Side-chain substitutions in a minibinder against a GmrSD domain protein

The target was a GmrSD restriction endonuclease domain-containing protein from Gammaproteobacteria.

Target sequence: MQNFVFNLLDYRLWRDLNAGQSFDGKGLNNPEIKKHFDGFQFSPSRTSVEHYFPQTDPSGANKMGDDVHRFGNLCLISPSSNSRLSNYSPADKKKFYVETERAESLKQAIMMSYKEWGPDGQGINNIESHEHAMLTLLKEHRDMTLPTRK

Starting minibinder sequence: GIRDLFDELLFRLEDLVGGQRLSRNIQEMVAYFLREARKVVRRMPGPLARELDRVFERLARKVARGEGFSPEEVEEAKRIMEEMIEEEEAR

Here is the predicted structure of the unmutated complex.
């Protein structure tokens, strides 16, 4: 069911970005998000949960602790991409998608629009702000599908 | 549970009522959601589940052709889903 939630979120993001909405100030007026949005192709083969800030860096260090599992740090990508990018930094992952691939989820595209992403300072604040926006979107969508019933 | 699944699916179906020809991304996403719903419904016993699966199949075929839904089609699915939820909650 976790994959289902990420796919619901990508559907909702597709619709609301198209309608001109922004999420924590991130929308189609951002050229990097616009580029990924224009190239986005939904695929049900995206079955792997990506930790954008990695659980361990290339030295083996776990710099983010349990915060690495925050919904704000997670997105859905293909298993092959997840294996290829496993412990790369956010900056290196972003560079890969700018130069060689298209974003595999719209949540991922939004996450890559942040300049700082990590365990401290503005990096953790960005993760928290993005998380709040995404969870709010999921809650608002659900509320709209549950009209008054008595 | 099943209520959450049906509520999320119903929202997607209602979003597409009377819509123009669907974009490829919307077609693929809605097709995905219908397939996931059918997996659940096919494991359920009873005539309502089989009726709902047939409705989902018809909707999936329209989505594959890039078509949106009529209000009547979505209302049919909604009616059956609500009846199945009532039966489940009565247990």

Every structure and every effect on binding described here was computed rather than measured.

With N25H installed in helix 2 of the starting binder, the first design was predicted to be a far inferior binder. Asn25 had rested against the target's Trp14 and Phe40 and formed hydrogen bonds to the backbone of its loop residues Phe40 and Phe42. The histidine variant could not be placed reliably on the target. A small amide suits exposed backbone, and a bulkier ring probably could not reproduce its geometry. The starting sequence remained the baseline.

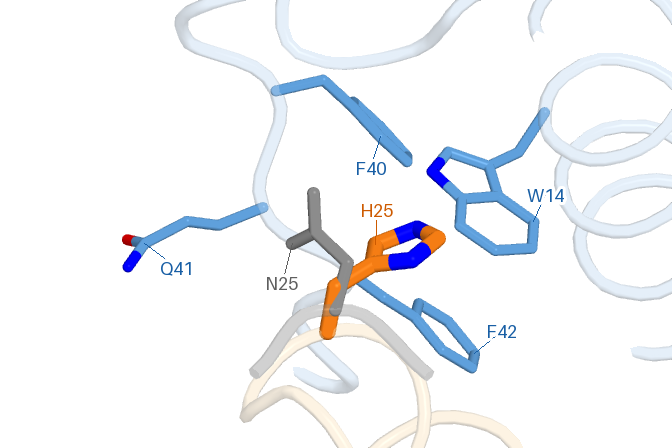
N25H beside target Trp14, Phe40, Gln41 and Phe42, with the old side chain in gray, the new one in orange and target residues in blue. Only one of the repeated predictions is pictured each time, with dashes for its possible hydrogen bonds; a bond that most other predictions lack is treated as absent in the text.

The computed verdict on F11P, in helix 1, was improved binding. Phe11 had touched the target's Arg12, His141, Met144 and Thr145, whereas proline reached only Thr145. Elsewhere, binder Glu8 gained a salt bridge to target Arg142 and binder Leu10 met target Leu146, although binder Met29 lost target Phe40. Proline usually disturbs a helix, but here its compact ring or a local bend may have let neighboring residues settle closer. This design became the baseline.

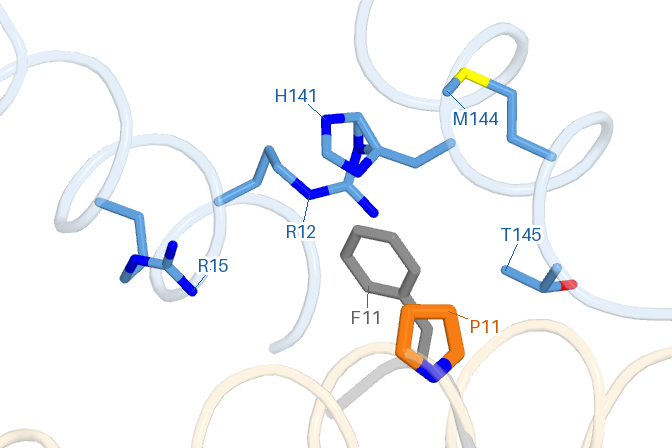
F11P with target Arg12, Arg15, His141, Met144 and Thr145.

Engineered into the new baseline, the N25L mutation greatly loosened predicted binding, and no dependable bound arrangement emerged. Leucine is close to asparagine in size, but its side chain cannot form hydrogen bonds to the backbone of target Phe40 and Phe42. Together with the histidine result, this suggested that the position needed the amide itself.

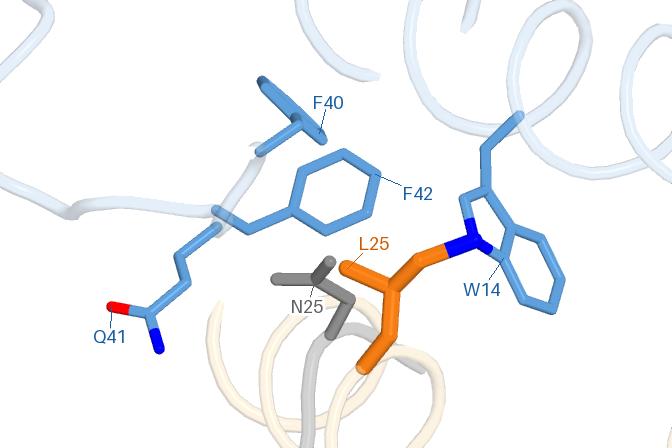
N25L with target Trp14, Phe40, Gln41 and Phe42.

All told, the D15Y variant was expected to bind far more weakly than the baseline. Asp15, in helix 1, had formed a hydrogen bond to target Tyr11 and lain against target Arg15 in a salt bridge. Tyrosine removed the negative charge and added a large ring, either of which could have disrupted that polar cluster. Its own contacts were uncertain because the complex was poorly defined.

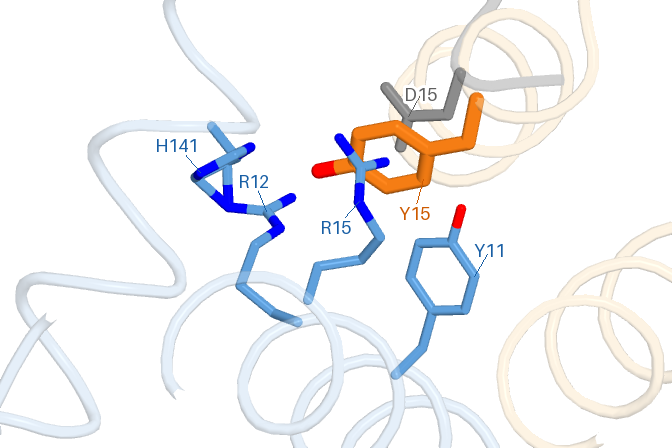
D15Y laid onto the earlier design's pose, with target Tyr11, Arg12, Arg15 and His141.

The I26W variant was predicted to associate with the target less readily than the baseline. Ile26, in helix 2, had sat against target Tyr11 and Trp14, and tryptophan kept both partners. Binder Arg3, however, now approached the similarly charged target Arg149. The larger ring found no new partner and may have shifted the binder unfavorably.

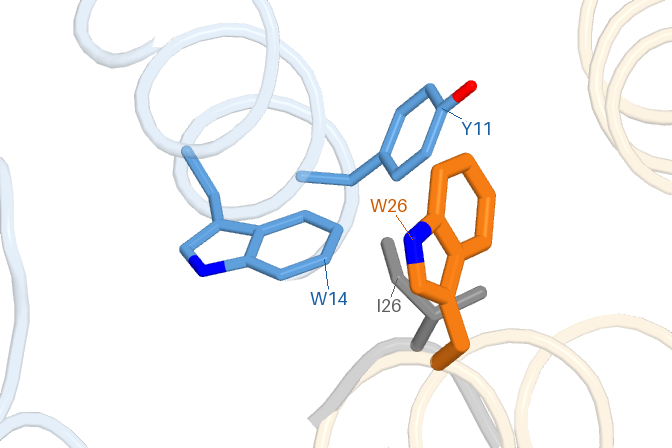
I26W with target Tyr11 and Trp14.

With Y32F in place, the design was modelled as a much poorer binder. Tyr32, in helix 2, had nestled against target Phe4, Asn7 and Phe42, with hydrogen bonds to Asn7 and the backbone of Phe4. Phenylalanine lacks only the hydroxyl, yet the variant had no convincing placement on the target. The hydroxyl's hydrogen bonds therefore appeared central to anchoring this helix.

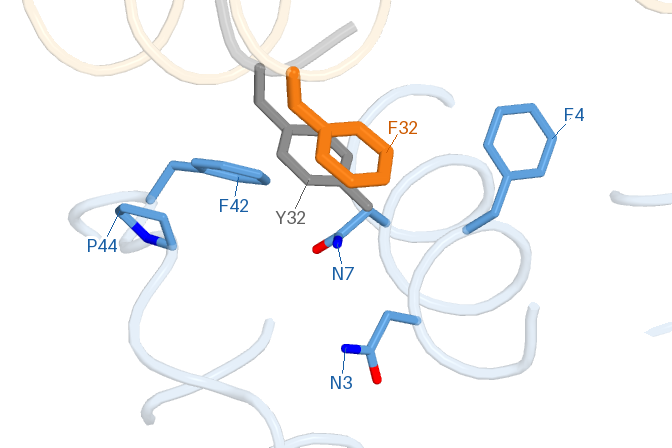
Y32F with target Asn3, Phe4, Asn7, Phe42 and Pro44.

For F6Y, in helix 1, the predicted verdict was reduced binding. Phe6 had only grazed target Leu146, and tyrosine brushed target Thr145 and Thr148 just as lightly. Binder Glu8 lost target Leu8, binder Leu10 lost target Leu146, and binder Arg3 drew near the positive charge of target Arg149. The added hydroxyl may thus have acted indirectly, by changing how the helix sat.

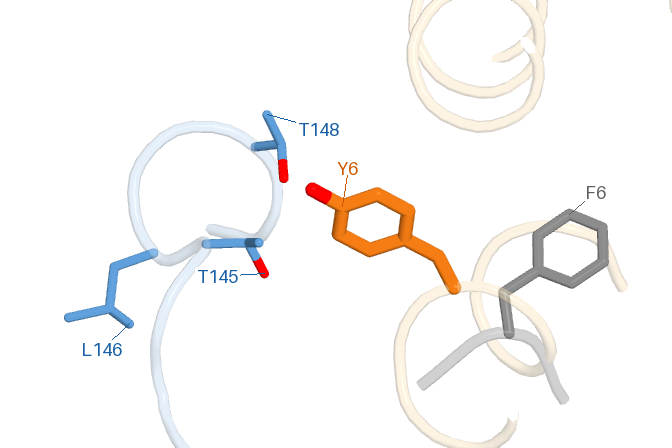
F6Y with target Thr145, Leu146 and Thr148.

Introduced into the baseline, I26Y sharply weakened computed binding. Where isoleucine had fitted against target Tyr11 and Trp14, tyrosine gave no trustworthy model of the complex. Both aromatic replacements had now fared worse, which suggested that the space beside these target rings suited a compact aliphatic side chain.

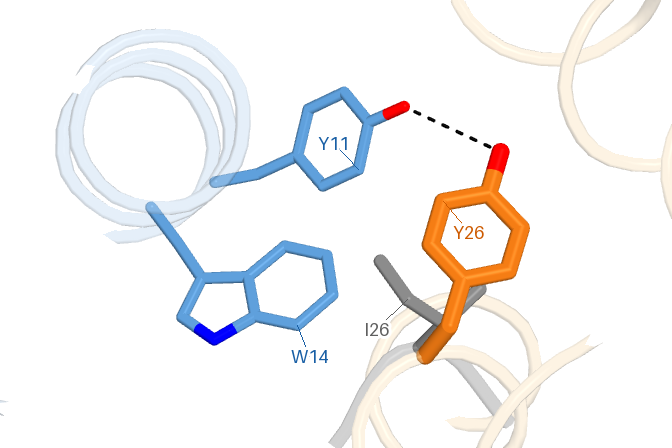
I26Y with target Tyr11 and Trp14.

Overall, the K78M variant was predicted to bind much more weakly. Lys78, in helix 4, had made only glancing contact with target Leu146, and the position of the methionine variant on the target was unresolved. The mutation removed a positive charge, but the interface contacts did not explain so large a loss.

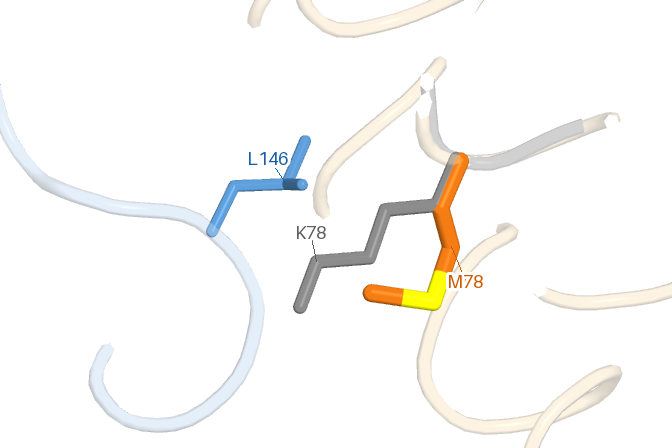
K78M laid onto the earlier design's pose, with target Leu146.

The L10F design was expected to engage the target less readily than the baseline. Leu10, in helix 1, had leaned on target Leu146, whereas phenylalanine held no lasting contact. The salt bridge from binder Glu8 to target Arg142 also disappeared, as did the contact between binder Ile26 and target Tyr11. The rigid ring probably fitted poorly where two leucines had met, despite being hydrophobic too.

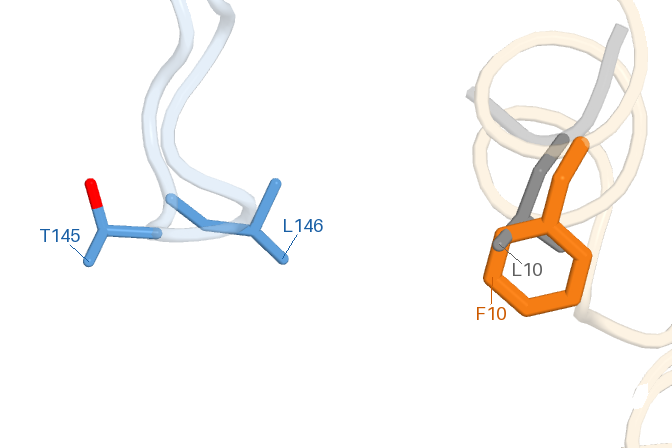
L10F with target Thr145 and Leu146.

With P11V installed, the design was predicted to be an inferior binder. Valine touched target His141 in place of proline's contact with Thr145, and binder Met29 regained target Phe40. Proline had now outperformed both a large and a small hydrophobic residue, so its advantage probably involved backbone shape as well as size. Pro11 was retained.

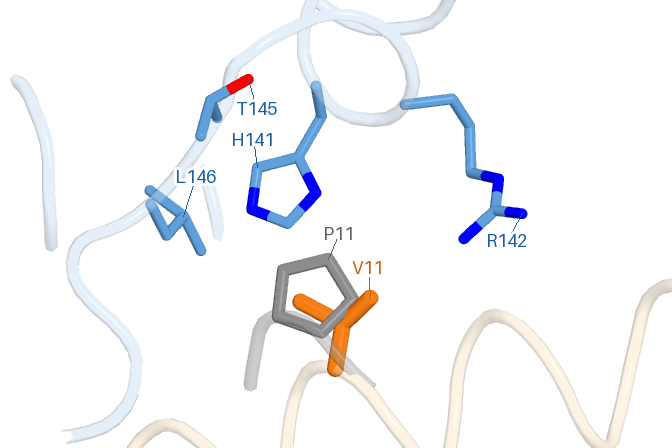
P11V with target His141, Arg142, Thr145 and Leu146.

The verdict on E89D was essentially unchanged predicted binding. Neither glutamate nor the shorter aspartate at this helix 4 position made persistent contact with the target, and the charge was conserved. A salt bridge appeared between binder Glu8 and target Arg12 without evident benefit, and the mutation was not carried forward.

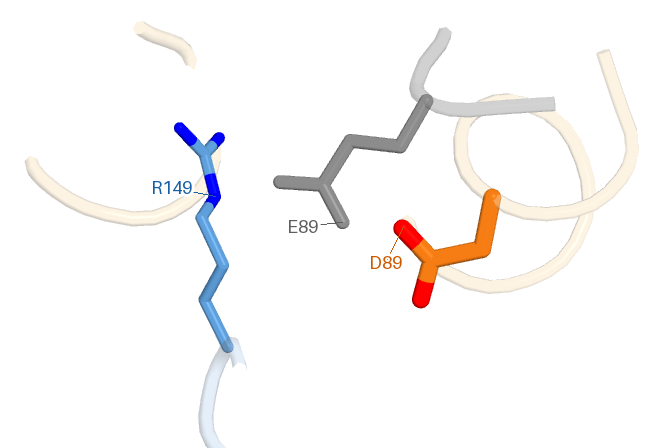
E89D with target Arg149.

Built into the baseline, the M29L mutation greatly loosened modelled binding. Met29, in helix 2, had spanned target Tyr11, Trp14 and Phe42. Leucine kept Tyr11 and Phe42 but lost Trp14, and new contacts from binder Glu8 to target Phe4 and Arg12 did not compensate. Methionine's long, flexible chain and polarizable sulfur suit aromatic surroundings, and branched leucine probably could not fill the same space.

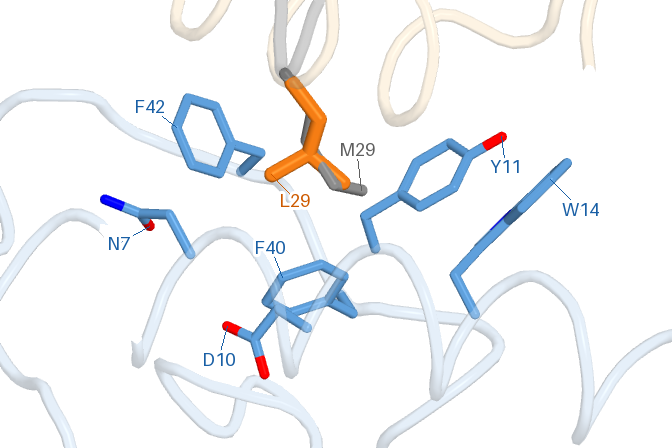
M29L with target Asn7, Asp10, Tyr11, Trp14, Phe40 and Phe42.

In sum, the S23F variant was computed to bind far more weakly. Ser23 lay in a binder loop, just within reach of target Trp14, and the phenylalanine variant yielded no reliable complex. That faint contact hardly accounted for the loss, although a bulky ring might have crowded Trp14 or distorted the loop leading into helix 2.

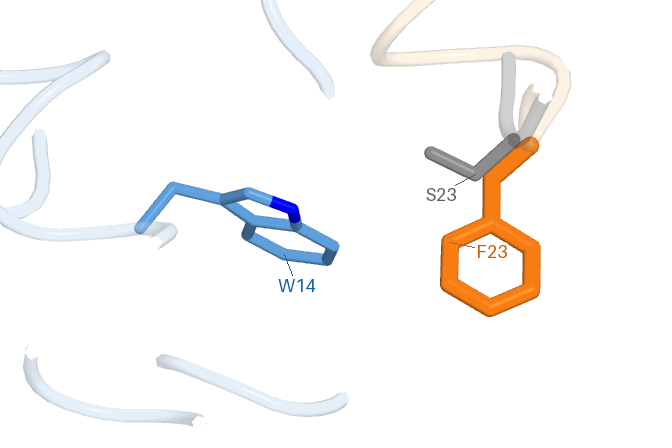
S23F laid onto the earlier design's pose, with target Trp14.

The D7L variant was predicted to associate more readily than the baseline. Asp7, in helix 1, had lain against target Leu146 and made a backbone hydrogen bond to target Thr145. Leucine kept the Leu146 contact without that bond. A nonpolar side chain was probably the better neighbor for Leu146, since partly burying a carboxylate costs favorable interactions with water. D7L joined F11P in the baseline.

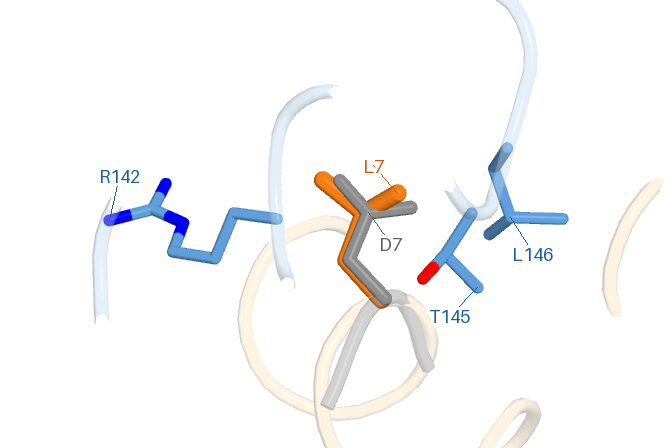
D7L with target Arg142, Thr145 and Leu146.

With R12H added in helix 1, the design was expected to be a poorer binder than this baseline. The binder's Arg12 had contacted target Leu8 and Tyr11 while sitting near the like charge of the target's own Arg12. Histidine kept both contacts and relieved that pairing, but binder Asp15 lost its packing against target Arg15. Any benefit from reduced repulsion was apparently outweighed, perhaps by an awkward fit of the polar ring.

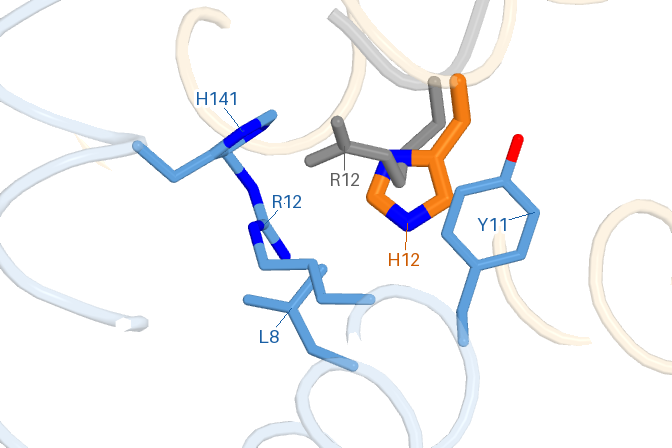
Binder mutation R12H with target Leu8, Tyr11, Arg12 and His141.

The computed verdict on R12V was greatly improved binding. Valine gave up target Leu8, kept target Tyr11 and placed no positive charge near target Arg12. Binder Glu8 also gained a backbone hydrogen bond to target His141. Because histidine had likewise relieved the repulsion, charge alone could not explain the gain, and valine's small nonpolar side chain may have allowed a closer approach. R12V was carried into the baseline.

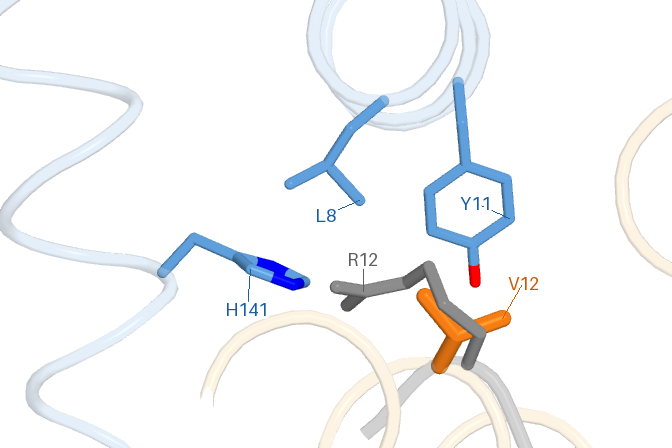
R12V with target Leu8, Tyr11 and His141.

All told, the R3L variant was predicted to bind about as well as the baseline. Arg3, in helix 1, had rested on target Arg149, whereas leucine met target Pro147. Binder Phe6 gained contact with target Thr145, while binder Leu5 lost target Phe4. These exchanges appeared to cancel, and Arg3 was kept.

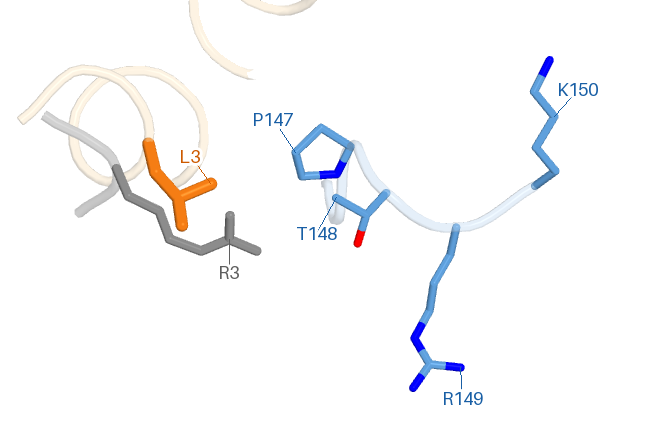
R3L with target Pro147, Thr148, Arg149 and Lys150.

The best design overall combined D7L, F11P and R12V, all in helix 1. It was predicted to bind far better than the starting sequence, and its interface was modelled with confidence.

Final minibinder sequence: GIRDLFLELLPVLEDLVGGQRLSRNIQEMVAYFLREARKVVRRMPGPLARELDRVFERLARKVARGEGFSPEEVEEAKRIMEEMIEEEEAR

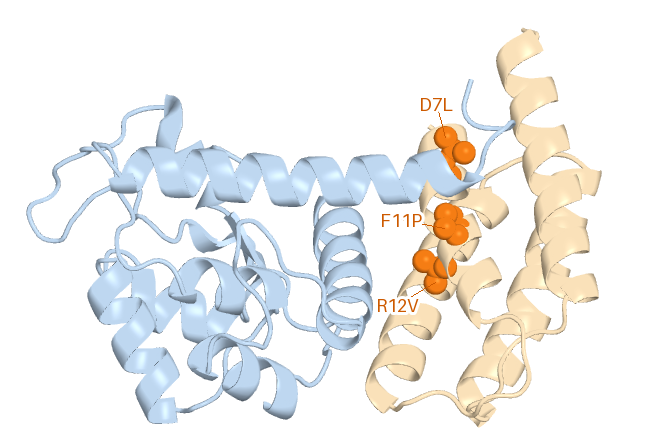
The whole final complex, with the target in pale blue, the binder in pale orange and the side chains changed by D7L, F11P and R12V as orange spheres.

Against this target, the predictions favored a binder whose helix 2 fitted closely over the aromatic surface formed by target Phe4, Tyr11, Trp14, Phe40 and Phe42. Compact Ile26 and flexible Met29 supplied the binder's hydrophobic fit, alongside Phe33, which was never varied. The amide of binder Asn25 and the hydroxyl of binder Tyr32 flanked that patch with hydrogen bonds to the target backbone, and even similarly sized replacements fared badly.

In helix 1, the predictions favored aspartate at position 15, facing target Tyr11 and Arg15, and leucines at positions 7 and 10, near target Thr145 and Leu146. They preferred proline at position 11 and a small nonpolar residue, valine, at position 12. They disfavored aromatic rings at binder positions 10, 15, 23 and 26, arginine or histidine at 12, tyrosine at 6 and methionine at 78, while positions 3 and 89 tolerated the mutations tried. Throughout, matching shape and preserving the key side-chain hydrogen bonds served predicted binding better than adding bulk.